# Editing a minibinder against a betaproteobacterial protein

The target is 17.2 kDa protein 1 in the RecA 5' region, from Betaproteobacteria.

Target sequence: MLQNISKKFIDQNFLLGVAESCTGGLLAKKITDESGSSSWFDCGFVTYSNESKIRMLGVNIESIEEFGAVSREVAQEMAIGVQKNSRAIFSISITGIAGPNGGSLEKPVGTVHVCFAFKENVLKDYKLELSGERSSIREQTVSFIIEELDKLTFSDQI

Starting binder sequence: EIVEATLIKEDEDGYKFFKAKYKDDEYSVVLFPDGKTYIVLEPSNEFEDIVLVKKDGKYYLVFLN

Structure prediction before any mutation:
């Protein structure tokens, strides 16, 4: 999966950037496990606190106040913020509740929002409803993202 | 099967962003400024290929088996 994904990015001269909260750098670690990842991976932001989302990625405090840090809106702002603060043209953001604490009725443990963005435009939003312990929720999130990245189709016929 | 891809935005660099719906799935498409290269983010792997075509000033996704 990652070698196919990396080839697509390298062929297009795209750089990927990521913003992580609940996964704590696990996505960036997974991407950089492959040798040569510097040819297509620019950077990762681990914006674990709300303040870091605001300061590092330009997430609007009003979005956090209205929708919460674990929300579609904040995930979108995180993904856009990666591109504004890096060389990445494609970005992925993650914000969620890995547990064991922090869940609510509306947003139980295992709620994770993911956003893919390109050229500062949202391509896809995901809301995951995962089960399991903290480490399992984090691993499932990263695995989901890698599988979704593999679904990108690049073509040059029109 | 063929569905219309609706232009949502064209940025200052000439990238065109489209959305298309097929059954219960939404597809995002980006057409590059060269007018030939494009990206499709598909929600499933049911199709052998998904092709963006232009006809009479409109854009369509064609789903191939």
């Amino acid at each position: 999966m990652l070698q196919n994904i990396s080839k697509k990015f390298i062929d297009q001269n795209f750089l990927l950037g990521v913003a992580e909260s609940c996964t704590g750098g696990l996505l960036a670690k997974k991407i950089t496990d492959e040798s040569g990842s510097s040819s297509w991976f620019d950077c990762g932001f681990v914006t674990y606190s709300n303040e870091s989302k605001i300061r590092m990625l330009g997430v609007n405090i009003e979005s956090i106040e209205e929708f919460g840090a674990v929300s579609r809106e904040v995930a979108q702002e995180m993904a856009i913020g990666v591109q504004k603060n890096s060389r990445a043209i494609f970005s992925i953001s993650i914000t969620g509740i890995a547990g064991p604490n922090g869940g609510s009725l509306e947003k139980p443990v295992g709620t994770v929002h993911v956003c893919f963005a390109f050229k500062e435009n949202v391509l896809k939003d995901y809301k995951l409803e995962l089960s399991g312990e903290r480490s399992s929720i984090r691993e499932q999130t990263v695995s989901f993202i890698i599988e979704e990245l593999d679904k990108l189709t690049f073509s040059d016929q029109i | 099967e063929i569905v219309e891809a609706t232009l949502i935005k064209e940025d200052e660099d000439g990238y065109k962003f489209f959305k298309a719906k097929y059954k219960d799935d939404e597809y995002s498409v980006v057409l590059f400024p060269d007018g030939k290269t494009y990206i499709v983010l598909e929600p499933s792997n049911e199709f052998e290929d998904i092709v963006l075509v232009k006809k009479d000033g409109k854009y369509y996704l064609v789903f191939l088996n």

All structures and binding effects described here are computed predictions rather than measurements.

## 1. Val40→Ala

Q: What consequence does Val40→Ala in the binder have for its binding to the target?

A: Essentially none; predicted binding is about the same. This strand 5 residue hydrogen-bonds backbone to backbone with target Thr153, and alanine keeps that bond, which suggests that valine's extra methyl groups add little. The starting design remains the incumbent, the best design so far and the basis for the next candidate.

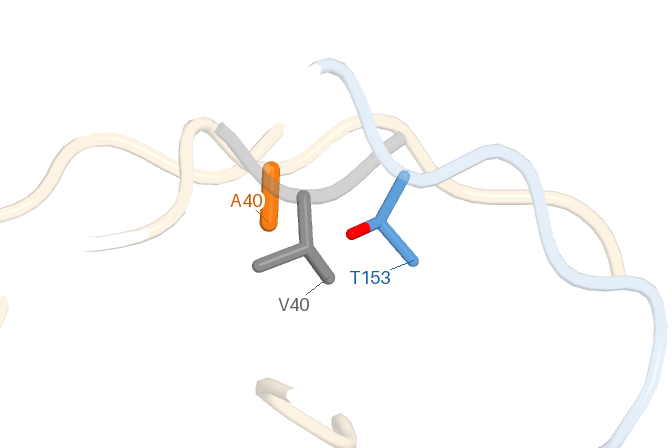
Val40→Ala beside target Thr153, with the old side chain gray, the new one orange and the target blue. Here and below, any dashes link polar atoms that lie close in one sampled model; the text follows the consensus of the predictions, so the two can differ.

## 2. Leu41→Tyr

Q: Would you expect Leu41→Tyr to help this binder engage the target?

A: No, modelled engagement seems unaffected. Leucine on strand 5 rests against target Lys124 and Leu152. Tyrosine keeps both, reaches target Lys151 and hydrogen-bonds to target Tyr126 and Glu148. The new bonds may only repay the cost of taking polar groups out of water. The incumbent stays.

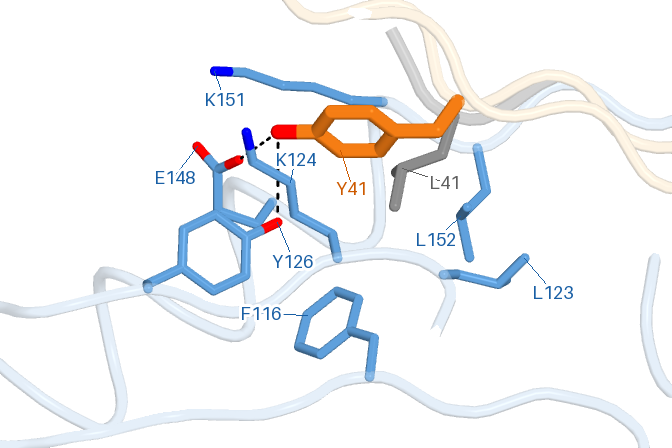
Leu41→Tyr among target Lys124, Tyr126, Glu148, Lys151 and Leu152.

## 3. Val40→Asp

Q: Could Val40→Asp cost the binder some of its grip on the target?

A: No, the predicted grip stays much as before. Aspartate still hydrogen-bonds to target Thr153, while nearby hydrophobic contacts rearrange. With both alanine and a charged residue tolerated, side-chain identity seems to matter little here. Valine is retained.

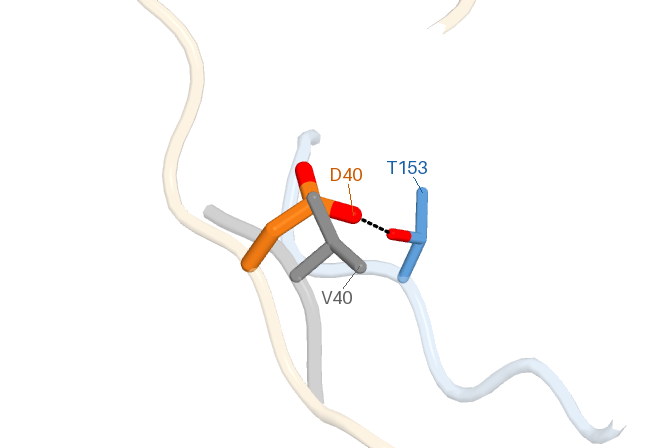
Val40→Asp next to target Thr153.

## 4. Pro43→Met

Q: What does Pro43→Met do to binding?

A: Computed binding hardly changes. The binder's loop gives up a backbone hydrogen bond to target Lys151, while methionine settles against target Lys124. The loss and gain may offset each other, and the incumbent stands.

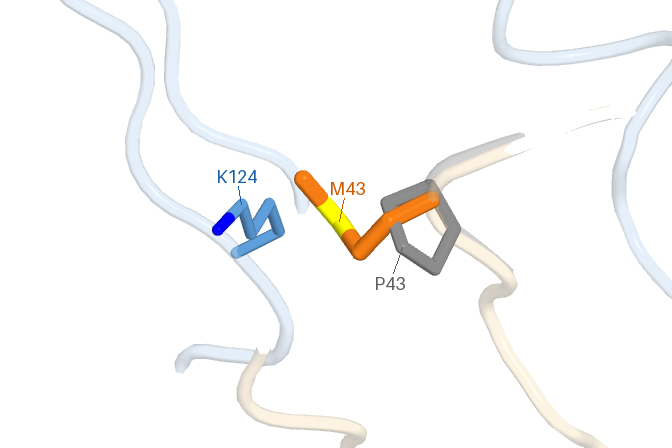
Pro43→Met with target Lys124.

## 5. Thr37→Ser

Q: Should Thr37→Ser help the binder engage the target?

A: No, engagement is predicted to be similar. Threonine on strand 5 only grazes target Gln12, Ser155 and Asp156, and serine still brushes the latter two. The missing methyl group probably has little work to do at the interface. The edit is not kept.

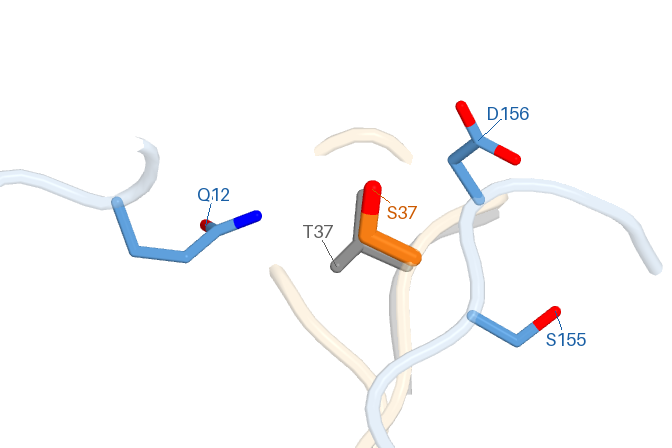
Thr37→Ser near target Gln12, Ser155 and Asp156.

## 6. Asn45→Ile

Q: Could Asn45→Ile loosen the binder's grip?

A: No, the modelled grip is about as before. The loop asparagine just reaches target Lys151, whereas isoleucine lies against it. Lysine's hydrocarbon stem can accommodate a nonpolar neighbour, but this contact appears too peripheral to matter. The incumbent holds.

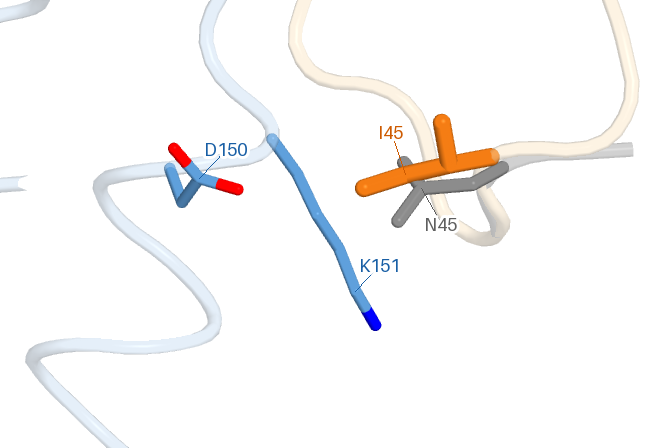
Asn45→Ile beside target Asp150 and Lys151.

## 7. Glu26→Arg

Q: What consequence does Glu26→Arg have for binding?

A: Predicted binding becomes weaker. Glutamate on strand 4 makes only glancing contact with target Lys124, and the arginine candidate cannot be placed reliably on the target, so contacts cannot explain the loss. One possibility is that reversing the charge turns attraction to that lysine into repulsion. Glutamate stays.

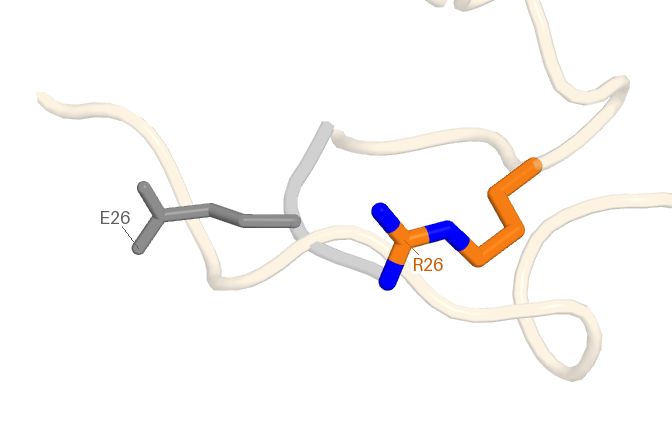
Glu26→Arg laid onto the incumbent's pose, with no target residue close enough to be drawn.

## 8. Asn45→Asp

Q: Would you expect Asn45→Asp to improve engagement?

A: No, computed engagement seems unaffected. A negative charge could in principle pair with target Lys151, but aspartate only skims it, as asparagine does, and no salt bridge forms. Binder Glu42 also loses its packing against that lysine. The incumbent is unchanged.

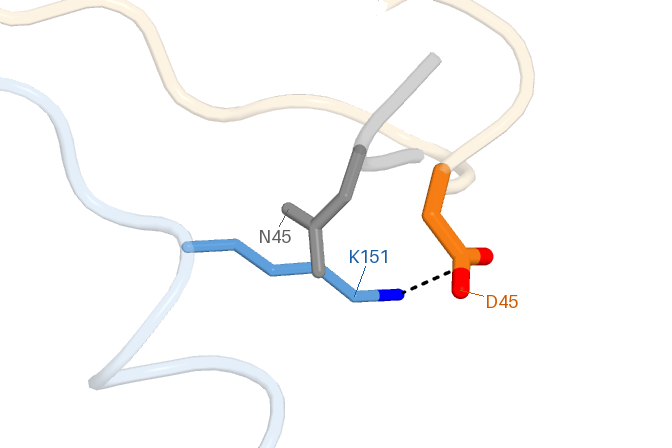
Asn45→Asp near target Lys151.

## 9. Asp11→Glu

Q: Could Asp11→Glu cost the binder some grip?

A: No, the predicted grip holds about steady. Aspartate on strand 2 forms a salt bridge with target Lys119, while the longer glutamate hydrogen-bonds to target Asn121 instead. The even trade suggests that this salt bridge is replaceable. The edit is not adopted.

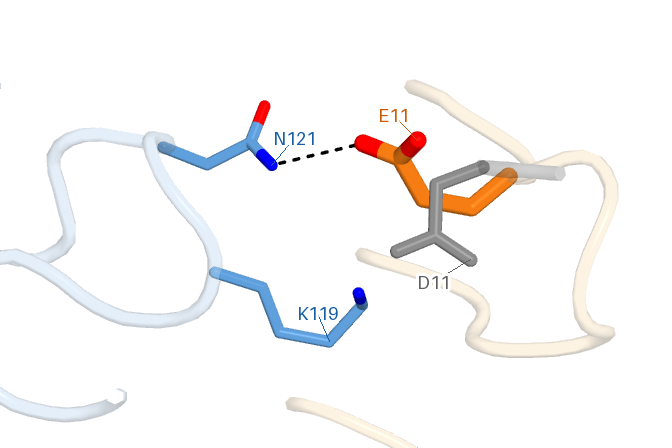
Asp11→Glu with target Lys119 and Asn121.

## 10. Tyr15→Arg

Q: How does Tyr15→Arg affect binding to the target?

A: Binding is predicted to weaken. Tyrosine on strand 3 lies against target Phe118 and Lys119, whereas the arginine candidate yields no trustworthy bound arrangement. Plausibly, the edit deprives the phenylalanine of an aromatic partner and puts a positive charge beside the lysine. The incumbent keeps its tyrosine.

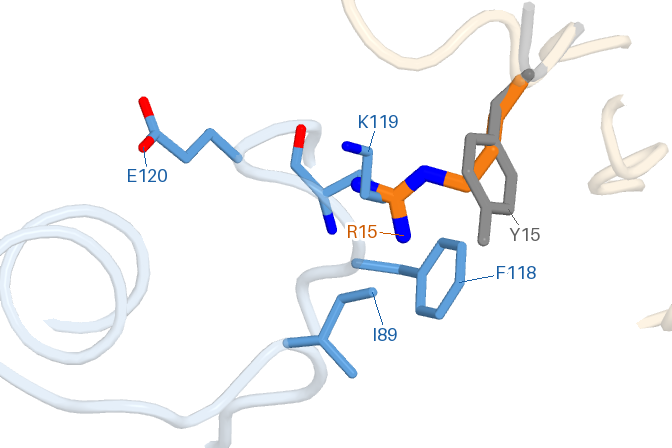
Tyr15→Arg laid onto the incumbent's pose, near target Ile89, Phe118, Lys119 and Glu120.

## 11. Lys19→Val

Q: Is Lys19→Val likely to help the binder engage the target?

A: No, modelled engagement is much the same. Lysine on strand 3 donates a hydrogen bond to the backbone of target Leu123, while the short, nonpolar valine makes no lasting target contact. That bond seems dispensable, since candidates 1 and 3 also lose it without clear cost. The incumbent remains.

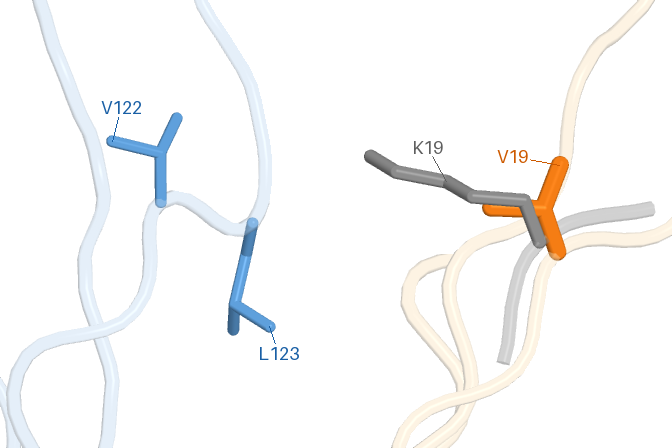
Lys19→Val opposite target Val122 and Leu123.

## 12. Asp11→Leu

Q: Could Asp11→Leu cost the binder some of its hold on the target?

A: No, the predicted hold tightens. The salt bridge to target Lys119 gives way to leucine packing against the same residue. Elsewhere, binder Tyr38 gains contact with target Ile158, and binder Leu41 replaces Glu42 against target Lys151.

Because glutamate at position 11 changes little, a reasonable inference is that covering the lysine's hydrocarbon stem is worth more here than offering it an acid. This candidate becomes the incumbent.

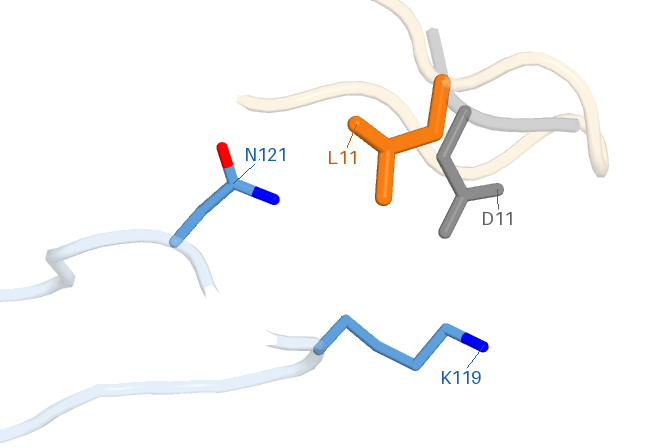
Asp11→Leu beside target Lys119 and Asn121.

## 13. Phe17→Tyr

Q: What consequence does Phe17→Tyr have for binding?

A: Computed binding becomes weaker. Phenylalanine on strand 3 presses against target Phe118 and Asn121. Tyrosine keeps the asparagine contact, but exchanges packing against Phe118 for a hydrogen bond to its backbone. That bond is apparently a poor substitute for nonpolar contact, and the edit is dropped.

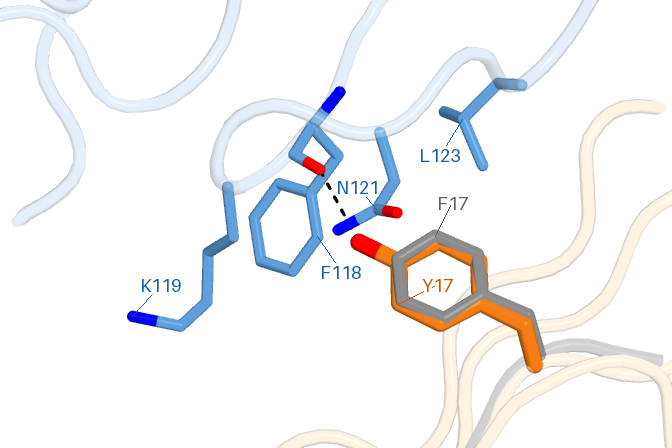
Phe17→Tyr among target Phe118, Lys119, Asn121 and Leu123.

## 14. Phe17→Leu

Q: Would you expect Phe17→Leu to help engagement?

A: No, it is predicted to hinder engagement. Leucine loses the contact with target Phe118 and only brushes target Asn121 and Leu123. Binder Phe32 also comes away from Phe118. Hydrophobicity alone seems insufficient: together with the tyrosine result, this points to a need for an unsubstituted aromatic ring. Phenylalanine stays.

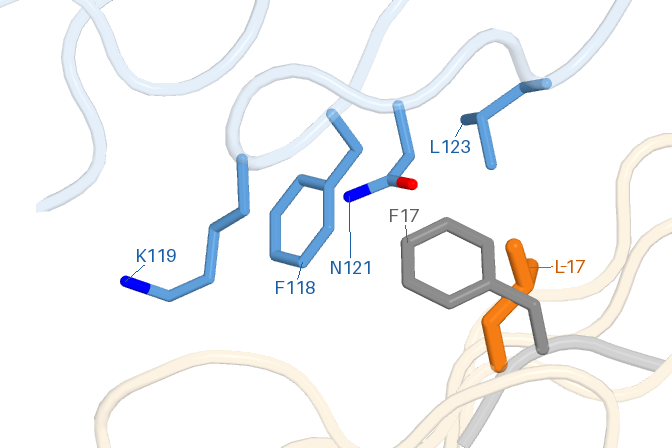
Phe17→Leu with target Phe118, Lys119, Asn121 and Leu123.

## 15. Ile39→Met

Q: Might Ile39→Met weaken the binder's grip?

A: No, the modelled grip tightens. Isoleucine on strand 5 sits against target Phe14, Phe118 and Phe154. Methionine keeps the latter two and trades Phe14 for target Phe90 and Leu152, while binder Val40 gains a backbone hydrogen bond to target Thr153. A longer, unbranched side chain probably fits this hydrophobic cluster better. Met39 joins Leu11 in the incumbent.

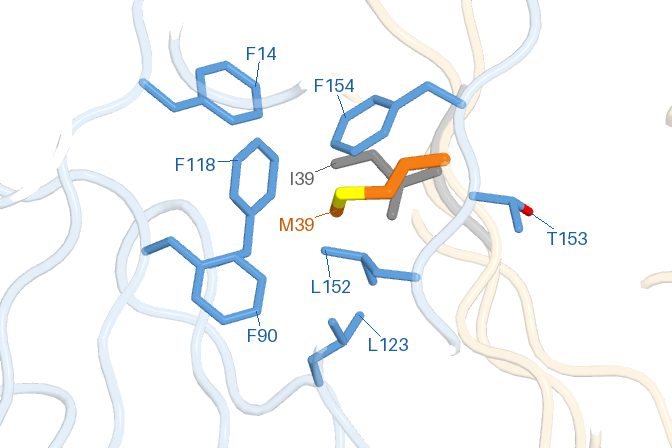
Ile39→Met among target Phe14, Phe90, Phe118, Leu152 and Phe154.

## 16. Val51→Lys

Q: What effect does Val51→Lys have on binding?

A: Practically none is predicted. Valine on strand 6 has no persistent contact with the target, and lysine merely grazes target Gln157. The side chain seems too far out to contribute, so the incumbent stands.

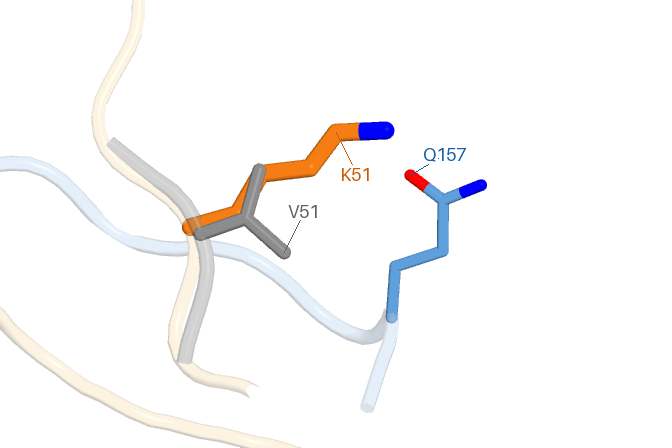
Val51→Lys near target Gln157.

## 17. Tyr38→Leu

Q: Would you expect Tyr38→Leu to help this binder engage the target?

A: Yes, it is predicted to help. This strand 5 position keeps its backbone pairing with target Ser155, while its packing moves from that serine to target Gln157. Binder Phe32 regains target Phe118, binder Met39 reaches target Phe14 and binder Glu42 meets target Thr153, although contacts with target Ile158 are lost. The smaller side chain may let its neighbours settle more snugly. The incumbent now carries Leu11, Leu38 and Met39.

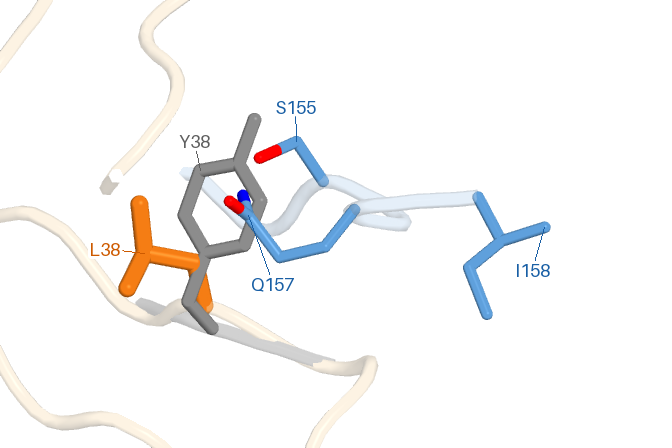
Tyr38→Leu beside target Ser155, Gln157 and Ile158.

## 18. Leu52→Ile

Q: Could Leu52→Ile cost the binder some grip?

A: No, the computed grip stays roughly as before. Either residue on strand 6 hydrogen-bonds to target Gln157 through its own backbone, which probably explains why moving the side-chain branch matters little. Leucine is retained.

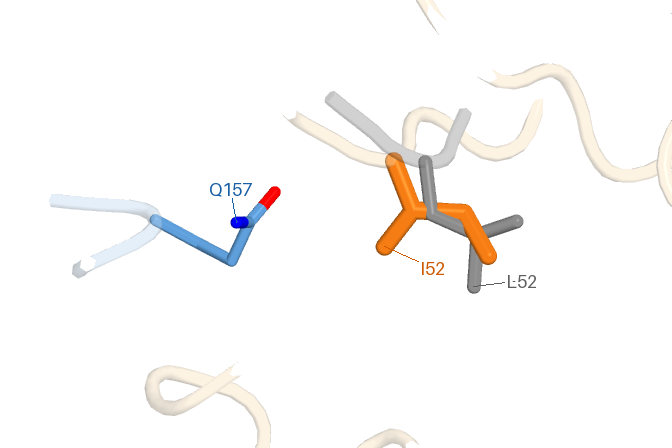
Leu52→Ile next to target Gln157.

## 19. Phe17→Tyr

Q: With Leu38 and Met39 now in the binder, what consequence does Phe17→Tyr have?

A: Predicted binding again becomes weaker. Tyrosine keeps contact with target Asn121 but leaves target Phe118 for Leu123. Binder Lys9 also loses its hold on Asn121, and binder Lys19 its bond to the Leu123 backbone. Every substitution tried at position 17 gives up packing against Phe118, making that the likeliest shared cause. The incumbent stays.

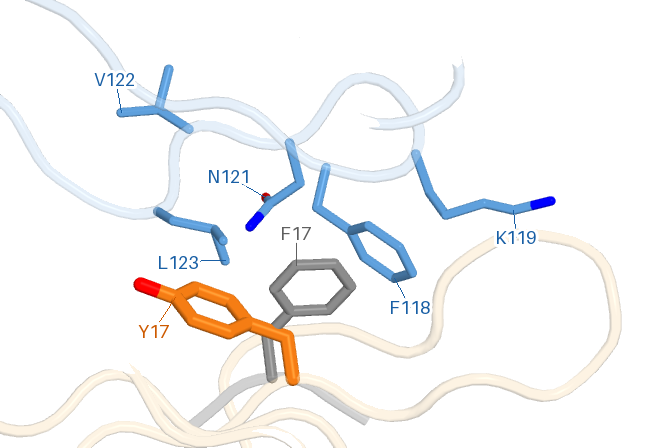
Phe17→Tyr near target Phe118, Lys119, Asn121, Val122 and Leu123.

## The resulting design

The best design carries Asp11→Leu + Tyr38→Leu + Ile39→Met. It is predicted to bind far better than the starting design, and its interface is modelled with confidence.

Final binder sequence: EIVEATLIKELEDGYKFFKAKYKDDEYSVVLFPDGKTLMVLEPSNEFEDIVLVKKDGKYYLVFLN

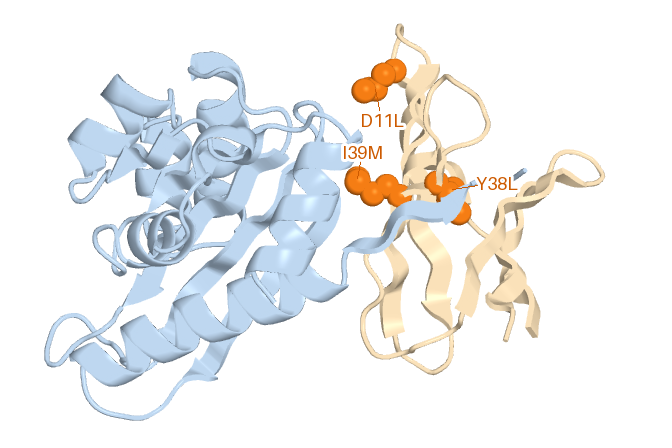
The whole final complex, with the target pale blue, the binder pale orange and the side chains that differ from the start as orange spheres.

## What this target wants from a binder

The predictions favor nonpolar coverage of target Phe118 and the neighbouring Phe14, Leu152 and Phe154. On the binder, that means phenylalanine at 17, tyrosine at 15 and flexible methionine at 39, supported by Val30 and Phe32, which go untested. Beside target Lys119, they favor leucine over an acid at binder position 11, while binder Asp13 still supplies a salt bridge.

They also favor a binder strand 5 that pairs with the target's backbone, linking binder positions 38 and 40 to target Ser155 and Thr153. Leucine suits position 38 better than tyrosine, whereas position 40 accepts valine, alanine or aspartate. The edits tried at binder positions 19, 37, 41, 43, 45, 51 and 52 bring no clear predicted gain, even when they add contacts.

The changes to avoid, according to the predictions, are arginine at binder position 15 or 26, each near a target lysine, and tyrosine or leucine at position 17, which sacrifice packing against target Phe118.